Engineer: The binder covers a patch of strands and adjoining loops on a bacterial PH domain-containing protein.

The target is: MAKLDLREGEELIEQAAVSHVKKVLIMPQANPGNLFVTNQRVVFRPTQGRPSSQFEYELSDLRSFSVGMASTITLHTKSGEEHKITGMFNKKLISALEKAGLAQE

The starting design, an 88-residue minibinder, is: SMSEELKRQVDKVLDEENFDMDKLGETILRFLREHPDKADRIFAVVARSLSEHIDEAAKKGDIERFFGYTLALQQLYNFKAKYFKANQ

The predicted pose of the binder on its target:
């Protein structure tokens, strides 16, 4: 039951049940959880598995996102990190990332 | 039959150059809505089509499609689990 405590003035734009895909050696590993897009940040909280799959970025630390095969979303940070997200229904999440101000590559 | 039509529509979506998970999901939801008593069969048909596409991608050495369809199959099973939990 992951829940995001919002800051003062923070508004939730979208919450999506997705998987954060991480490479473990040569194989991708999908970590299910919730992605929260707010007017201030993008947060991933796993519902099972590895706490290390969680992430949180202020919108100002994100550069862009891209969409690839099977509607997989890649978040690109200004520091050069990439976070791959996959889900069944992705339209609202993509729209939320755009509403939050991220450019699509 | 319902199964033949579903497979045809799913295959059409999966065959697109950059296939769209939302189209796949919307197709599944439409069949679930129209045939709620056949939910297990609907998920089985979609899983079979994805498995066939995975096998074809592997034979062709198409790594991008292989991983894309594999992730899609995982998302299908995640959705299936949520669907049956919500409809117990």
């Amino acid at each position: 039951m992951a829940k995001l405590d919002l800051r003062e003035g923070e508004e939730l734009i979208e919450q999506a049940a997705v998987s954060h895909v991480k490479k473990v050696l040569i194989m991708p590993q999908a970590n299910p959880g919730n992605l929260f897009v707010t007017n201030q940040r993008v947060v991933f909280r796993p519902t099972q598995g590895r706490p290390s799959s969680q992430f949180e970025y202020e919108l100002s630390d994100l550069r862009s996102f891209s969409v690839g095969m099977a509607s997989t979303i890649t978040l690109h940070t200004k520091s050069g990190e990439e976070h791959k997200i996959t889900g069944m229904f992705n339209k609202k999440l993509i729209s939320a990332l755009e509403k939050a101000g991220l450019a699509q590559e | 039959s319902m199964s033949e039509e579903l497979k045809r529509q799913v295959d059409k979506v999966l065959d697109e150059e950059n296939f769209d998970m939302d189209k796949l999901g919307e197709t599944i939801l439409r069949f679930l809505r129209e045939h709620p008593d056949k939910a297990d069969r609907i998920f089985a048909v979609v899983a079979r089509s994805l498995s066939e596409h995975i096998d074809e991608a592997a034979k062709k050495g198409d790594i991008e499609r292989f991983f894309g369809y594999t992730l899609a199959l995982q998302q299908l099973y995640n959705f299936k689990a949520k669907y049956f939990k919500a409809n117990q």

How do they meet?

Analyst: Binder helix 4 lies across the target's strands and reaches loop residues G87 to F89. Helix 2 and the preceding loop cover target M69 to S71 and M88 to K91. All structures and binding changes here are computed predictions, not experimental observations.

Engineer: What does the first step, Q75K in helix 4, do?

Analyst: Predicted affinity falls sharply. Binder Q75 hydrogen-bonds to target S19 and rests against T86 and G87. With lysine, the binder has no reliable placement, so poor tolerance of a long, positive side chain is only an inference.

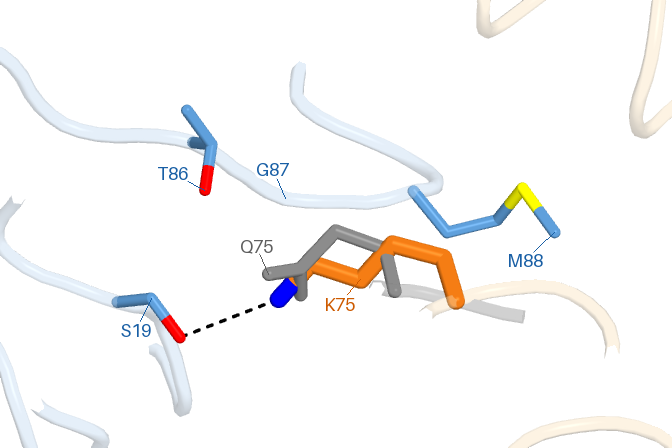
Q75K beside target S19, T86 and G87, with the old side chain gray, the new one orange and target residues blue. Dashes in these pictures mark polar contacts in a single prediction; some don't hold up in repeat predictions, and the text doesn't count them.

Engineer: And E56K+Q75K?

Analyst: Again, predicted affinity falls far below the start. Binder E56, in helix 3, has no consistent target contact, and the variant's position is uncertain. Q75K alone does similar damage, leaving the effect of E56K unknown.

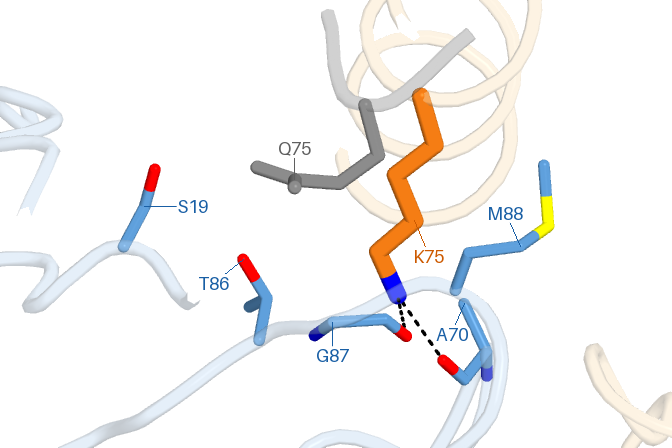
Q75K from the paired substitution, with target S19, A70, T86 and G87.

Engineer: How does Q75Y fare?

Analyst: It brings a large fall in predicted affinity, and no dependable complex emerges. Tyrosine can hydrogen-bond, but its ring may be too bulky for glutamine's place beside target S19 and G87.

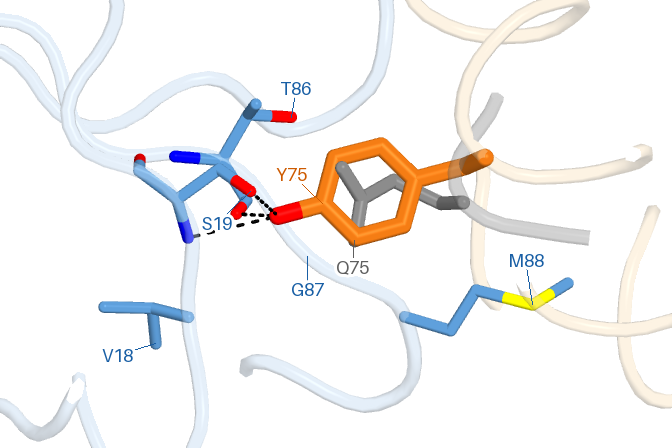
Q75Y among target V18, S19, T86 and G87.

Engineer: What about Q75H?

Analyst: Predicted affinity falls steeply here too, without a settled binding arrangement. Even this smaller ring may be too rigid to reproduce glutamine's bond to target S19. The start remains the best design so far.

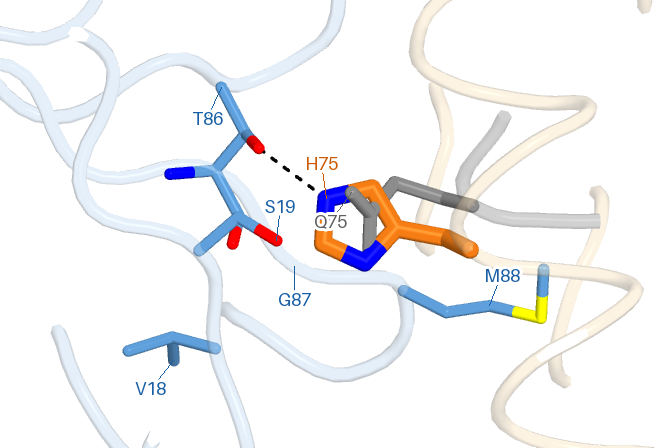
Q75H near target S19, T86 and G87.

Engineer: What happens with F67Y, also in helix 4?

Analyst: Predicted affinity rises, and F67Y is kept. Either ring lies against target P28, but binder T70 now meets that proline too. The hydroxyl may favor a slightly closer seating of the helix.

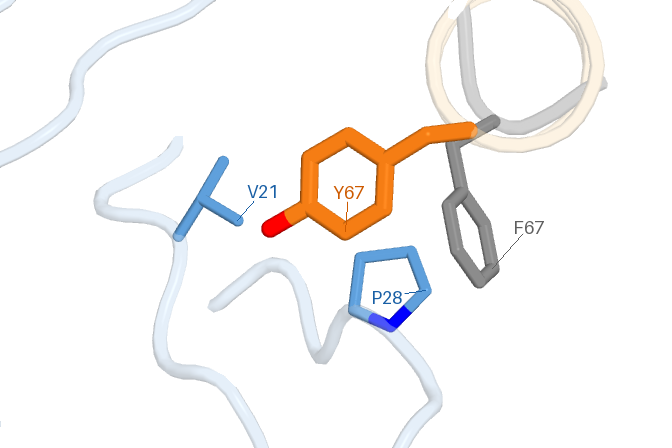
F67Y with target V21 and P28.

Engineer: And Q74R on that design?

Analyst: Predicted affinity falls, so glutamine stays. Binder Q74, in helix 4, only grazes target P28 and A30, whereas arginine presses against A30. That added contact doesn't explain the loss, though the positive charge may be unwelcome.

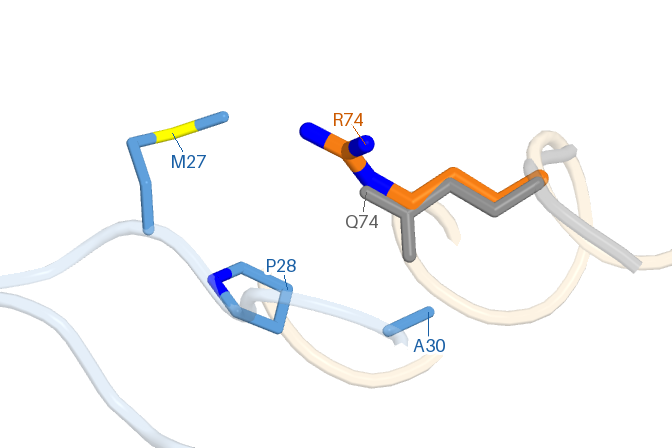
Q74R beside target M27, P28 and A30.

Engineer: What does D22N do in helix 2?

Analyst: Predicted affinity holds about level, and the substitution is left out. Both side chains hydrogen-bond to the backbone of target N90 and K91. Asparagine adds a bond to N90 but loses packing against F89 and N90, perhaps an even trade.

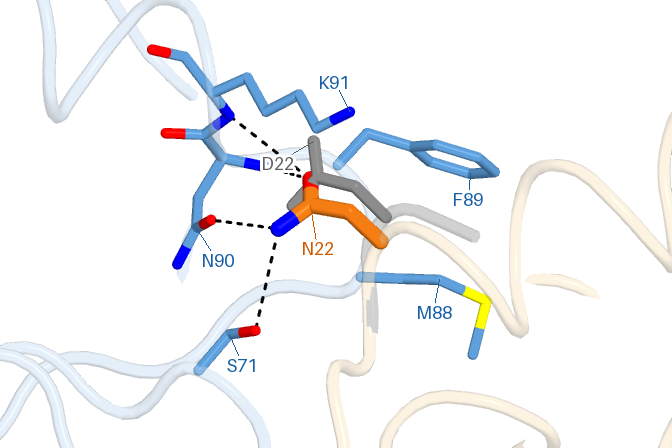
D22N with target F89, N90 and K91.

Engineer: How about Q75T?

Analyst: There is little change in predicted affinity, so Q75 stays. Threonine sits against target G87 and M88, giving up S19 and T86, while binder Q74 gains a hydrogen bond to the target's A30 backbone. Binder F19, D20 and E26 lose polar links to target A70, S71 and K91, respectively. A small side chain apparently fits even without the S19 bond.

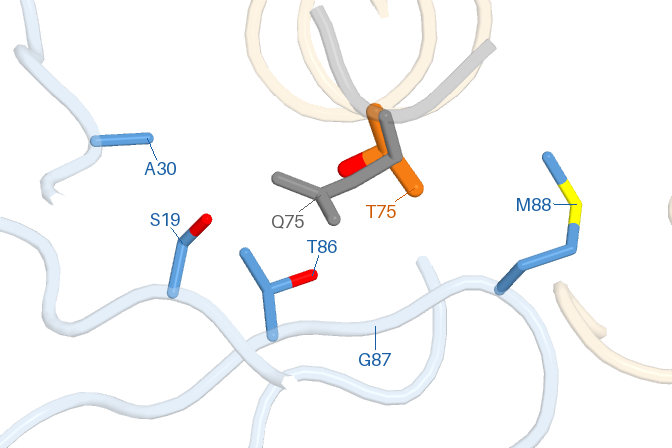
Q75T among target S19, A30, G87 and M88.

Engineer: And N78H, further along helix 4?

Analyst: Predicted affinity barely moves. Asparagine only brushes target S19 and P32. Histidine settles against P32, but without clear benefit, and it is not adopted at this step.

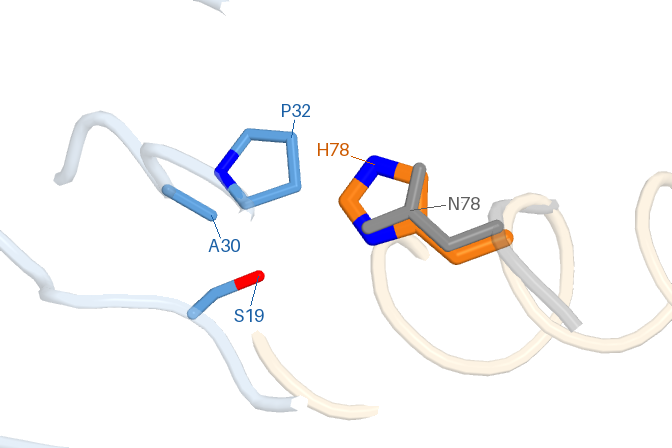
N78H near target S19, A30 and P32.

Engineer: What follows from F79D?

Analyst: A steep fall in predicted affinity, so F79 stays. This helix 4 ring nestles against target M88 and F89, and with aspartate the binder cannot be placed reliably. A short, charged group probably suits that hydrophobic patch poorly.

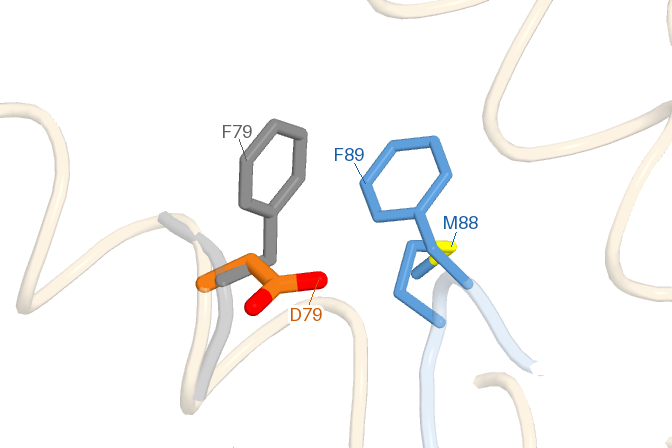
F79D overlaid on the earlier design's pose, with target M88 and F89.

Engineer: What about D20I, in the loop before helix 2?

Analyst: Predicted affinity rises, and D20I joins F67Y. Aspartate hydrogen-bonds to target S71, which isoleucine hardly reaches, so the contacts don't explain the gain. The loop's shape, or a lower cost of shedding water, might.

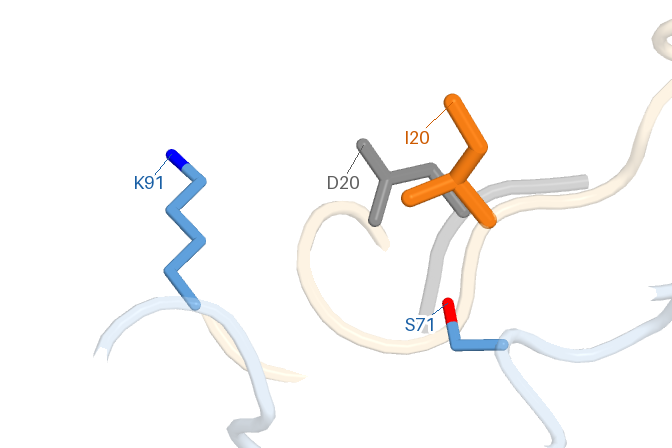
D20I beside target S71 and K91.

Engineer: How does D22N fare with I20 present?

Analyst: This time predicted affinity falls sharply, so D22 is retained. Aspartate contacts target F89 to K91, hydrogen-bonding to N90 and the backbone, while asparagine yields no trustworthy arrangement. With binder D20 gone, removing another negative charge near target K91 may cost more than before.

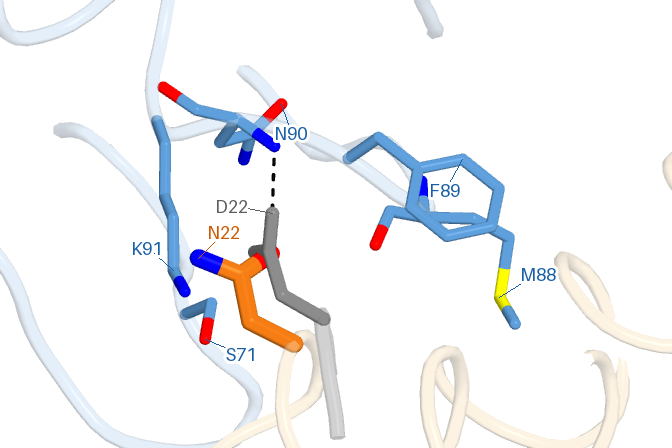
D22N among target S71, F89, N90 and K91.

Engineer: And N78H on the best design so far?

Analyst: Predicted affinity is again essentially unchanged. A glancing contact with target S19 gives way to packing against P32, and the design keeps N78 at this step.

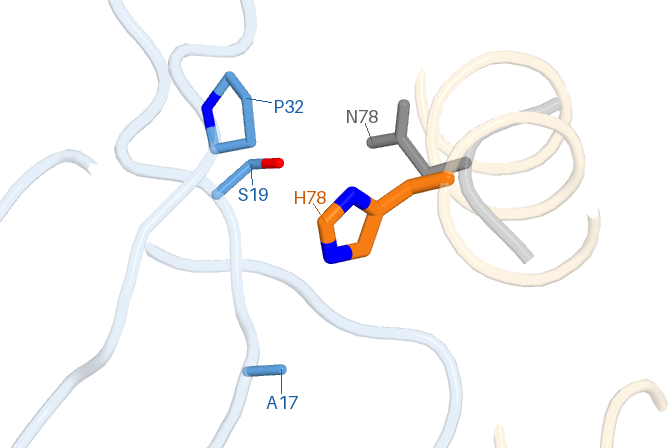
N78H with target A17, S19 and P32.

Engineer: What does Y67E+N78H do?

Analyst: Predicted affinity rises, and both are carried forward. Binder Y67 lies against target K23 and P28; glutamate keeps the P28 contact and forms a salt bridge with target K84. Binder H78 meets target P32, and binder Q74 gains packing and a backbone hydrogen bond at target A30. Since N78H alone is neutral, the new charge pair plausibly helps, but Y67E is not tested alone and the two may cooperate.

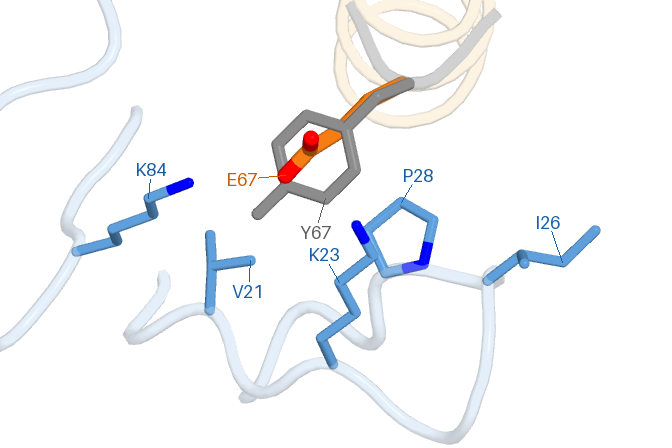
Y67E near target K23, P28 and K84.

Engineer: What about the reversal I20D?

Analyst: Predicted affinity falls, although a faint contact with target S71 becomes a hydrogen bond again. I20 stays. The comparison favors isoleucine in both directions, so an extra hydrogen bond need not be a gain.

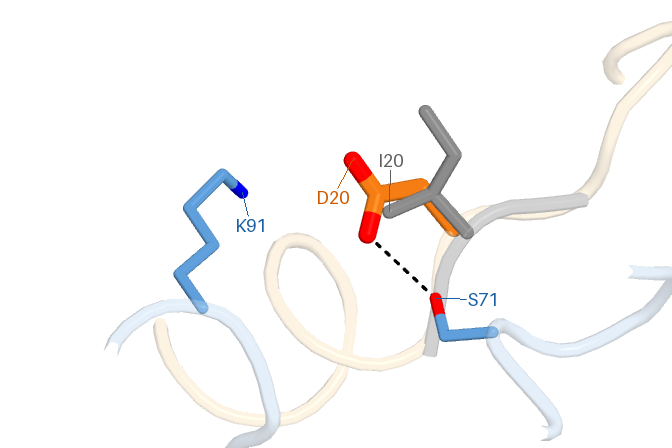
I20D beside target S71 and K91.

Engineer: And Q75E?

Analyst: Predicted affinity rises, and the substitution is kept. Glutamate preserves glutamine's bond to target S19 and its fit against T86 and G87, while binder H78 gains contact with target A30. Nearly the same shape with a negative charge may make a better partner for the serine hydroxyl.

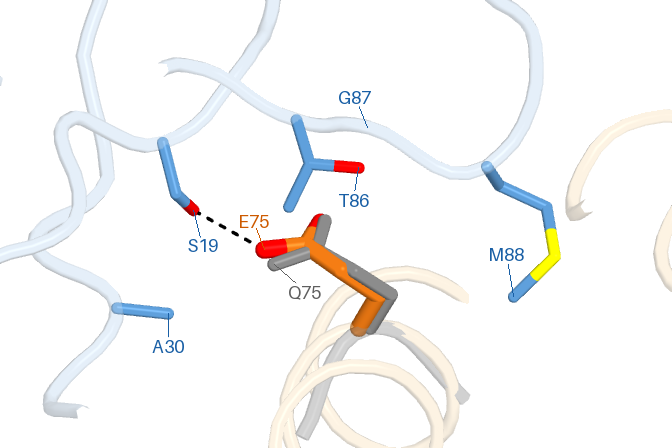
Q75E among target S19, A30, T86 and G87.

Engineer: Which design is best overall?

Analyst: Relative to the start it carries D20I+F67E+Q75E+N78H, with far higher predicted affinity and a confidently modelled interface. In this complex, binder E67 pairs with target K23 rather than K84, so its exact partner is uncertain.

Its sequence is: SMSEELKRQVDKVLDEENFIMDKLGETILRFLREHPDKADRIFAVVARSLSEHIDEAAKKGDIERFEGYTLALQELYHFKAKYFKANQ

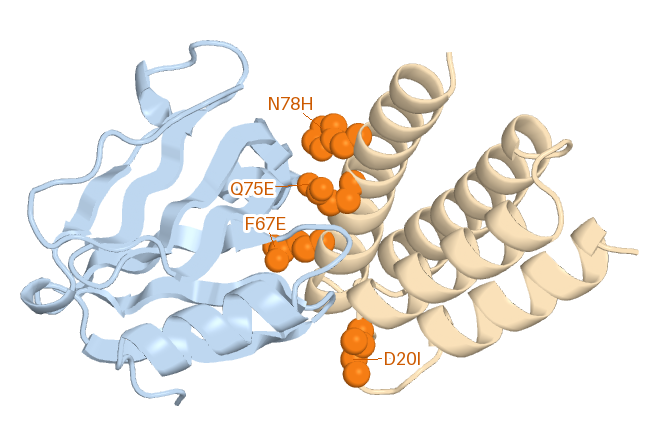
The whole final complex, with the target pale blue, the binder pale orange and side chains that differ from the start as orange spheres.

Engineer: What does this target want from a binder?

Analyst: The predictions favor hydrophobic cover for its loops, together with well-placed acidic side chains. Binder F79 covers target M88 and F89, alongside binder M21 and L29, while binder L71 meets target V21; those three positions are untested. The favored acids are binder D22 at the target's N90 and K91 backbone, E67 near the target's lysines, and E75 at target S19. Isoleucine is preferred to aspartate at binder position 20, and histidine is tolerated at 78.

On the binder, the predictions argue against lysine, tyrosine or histidine at 75, arginine at 74, aspartate at 79, and asparagine at 22 once I20 is present.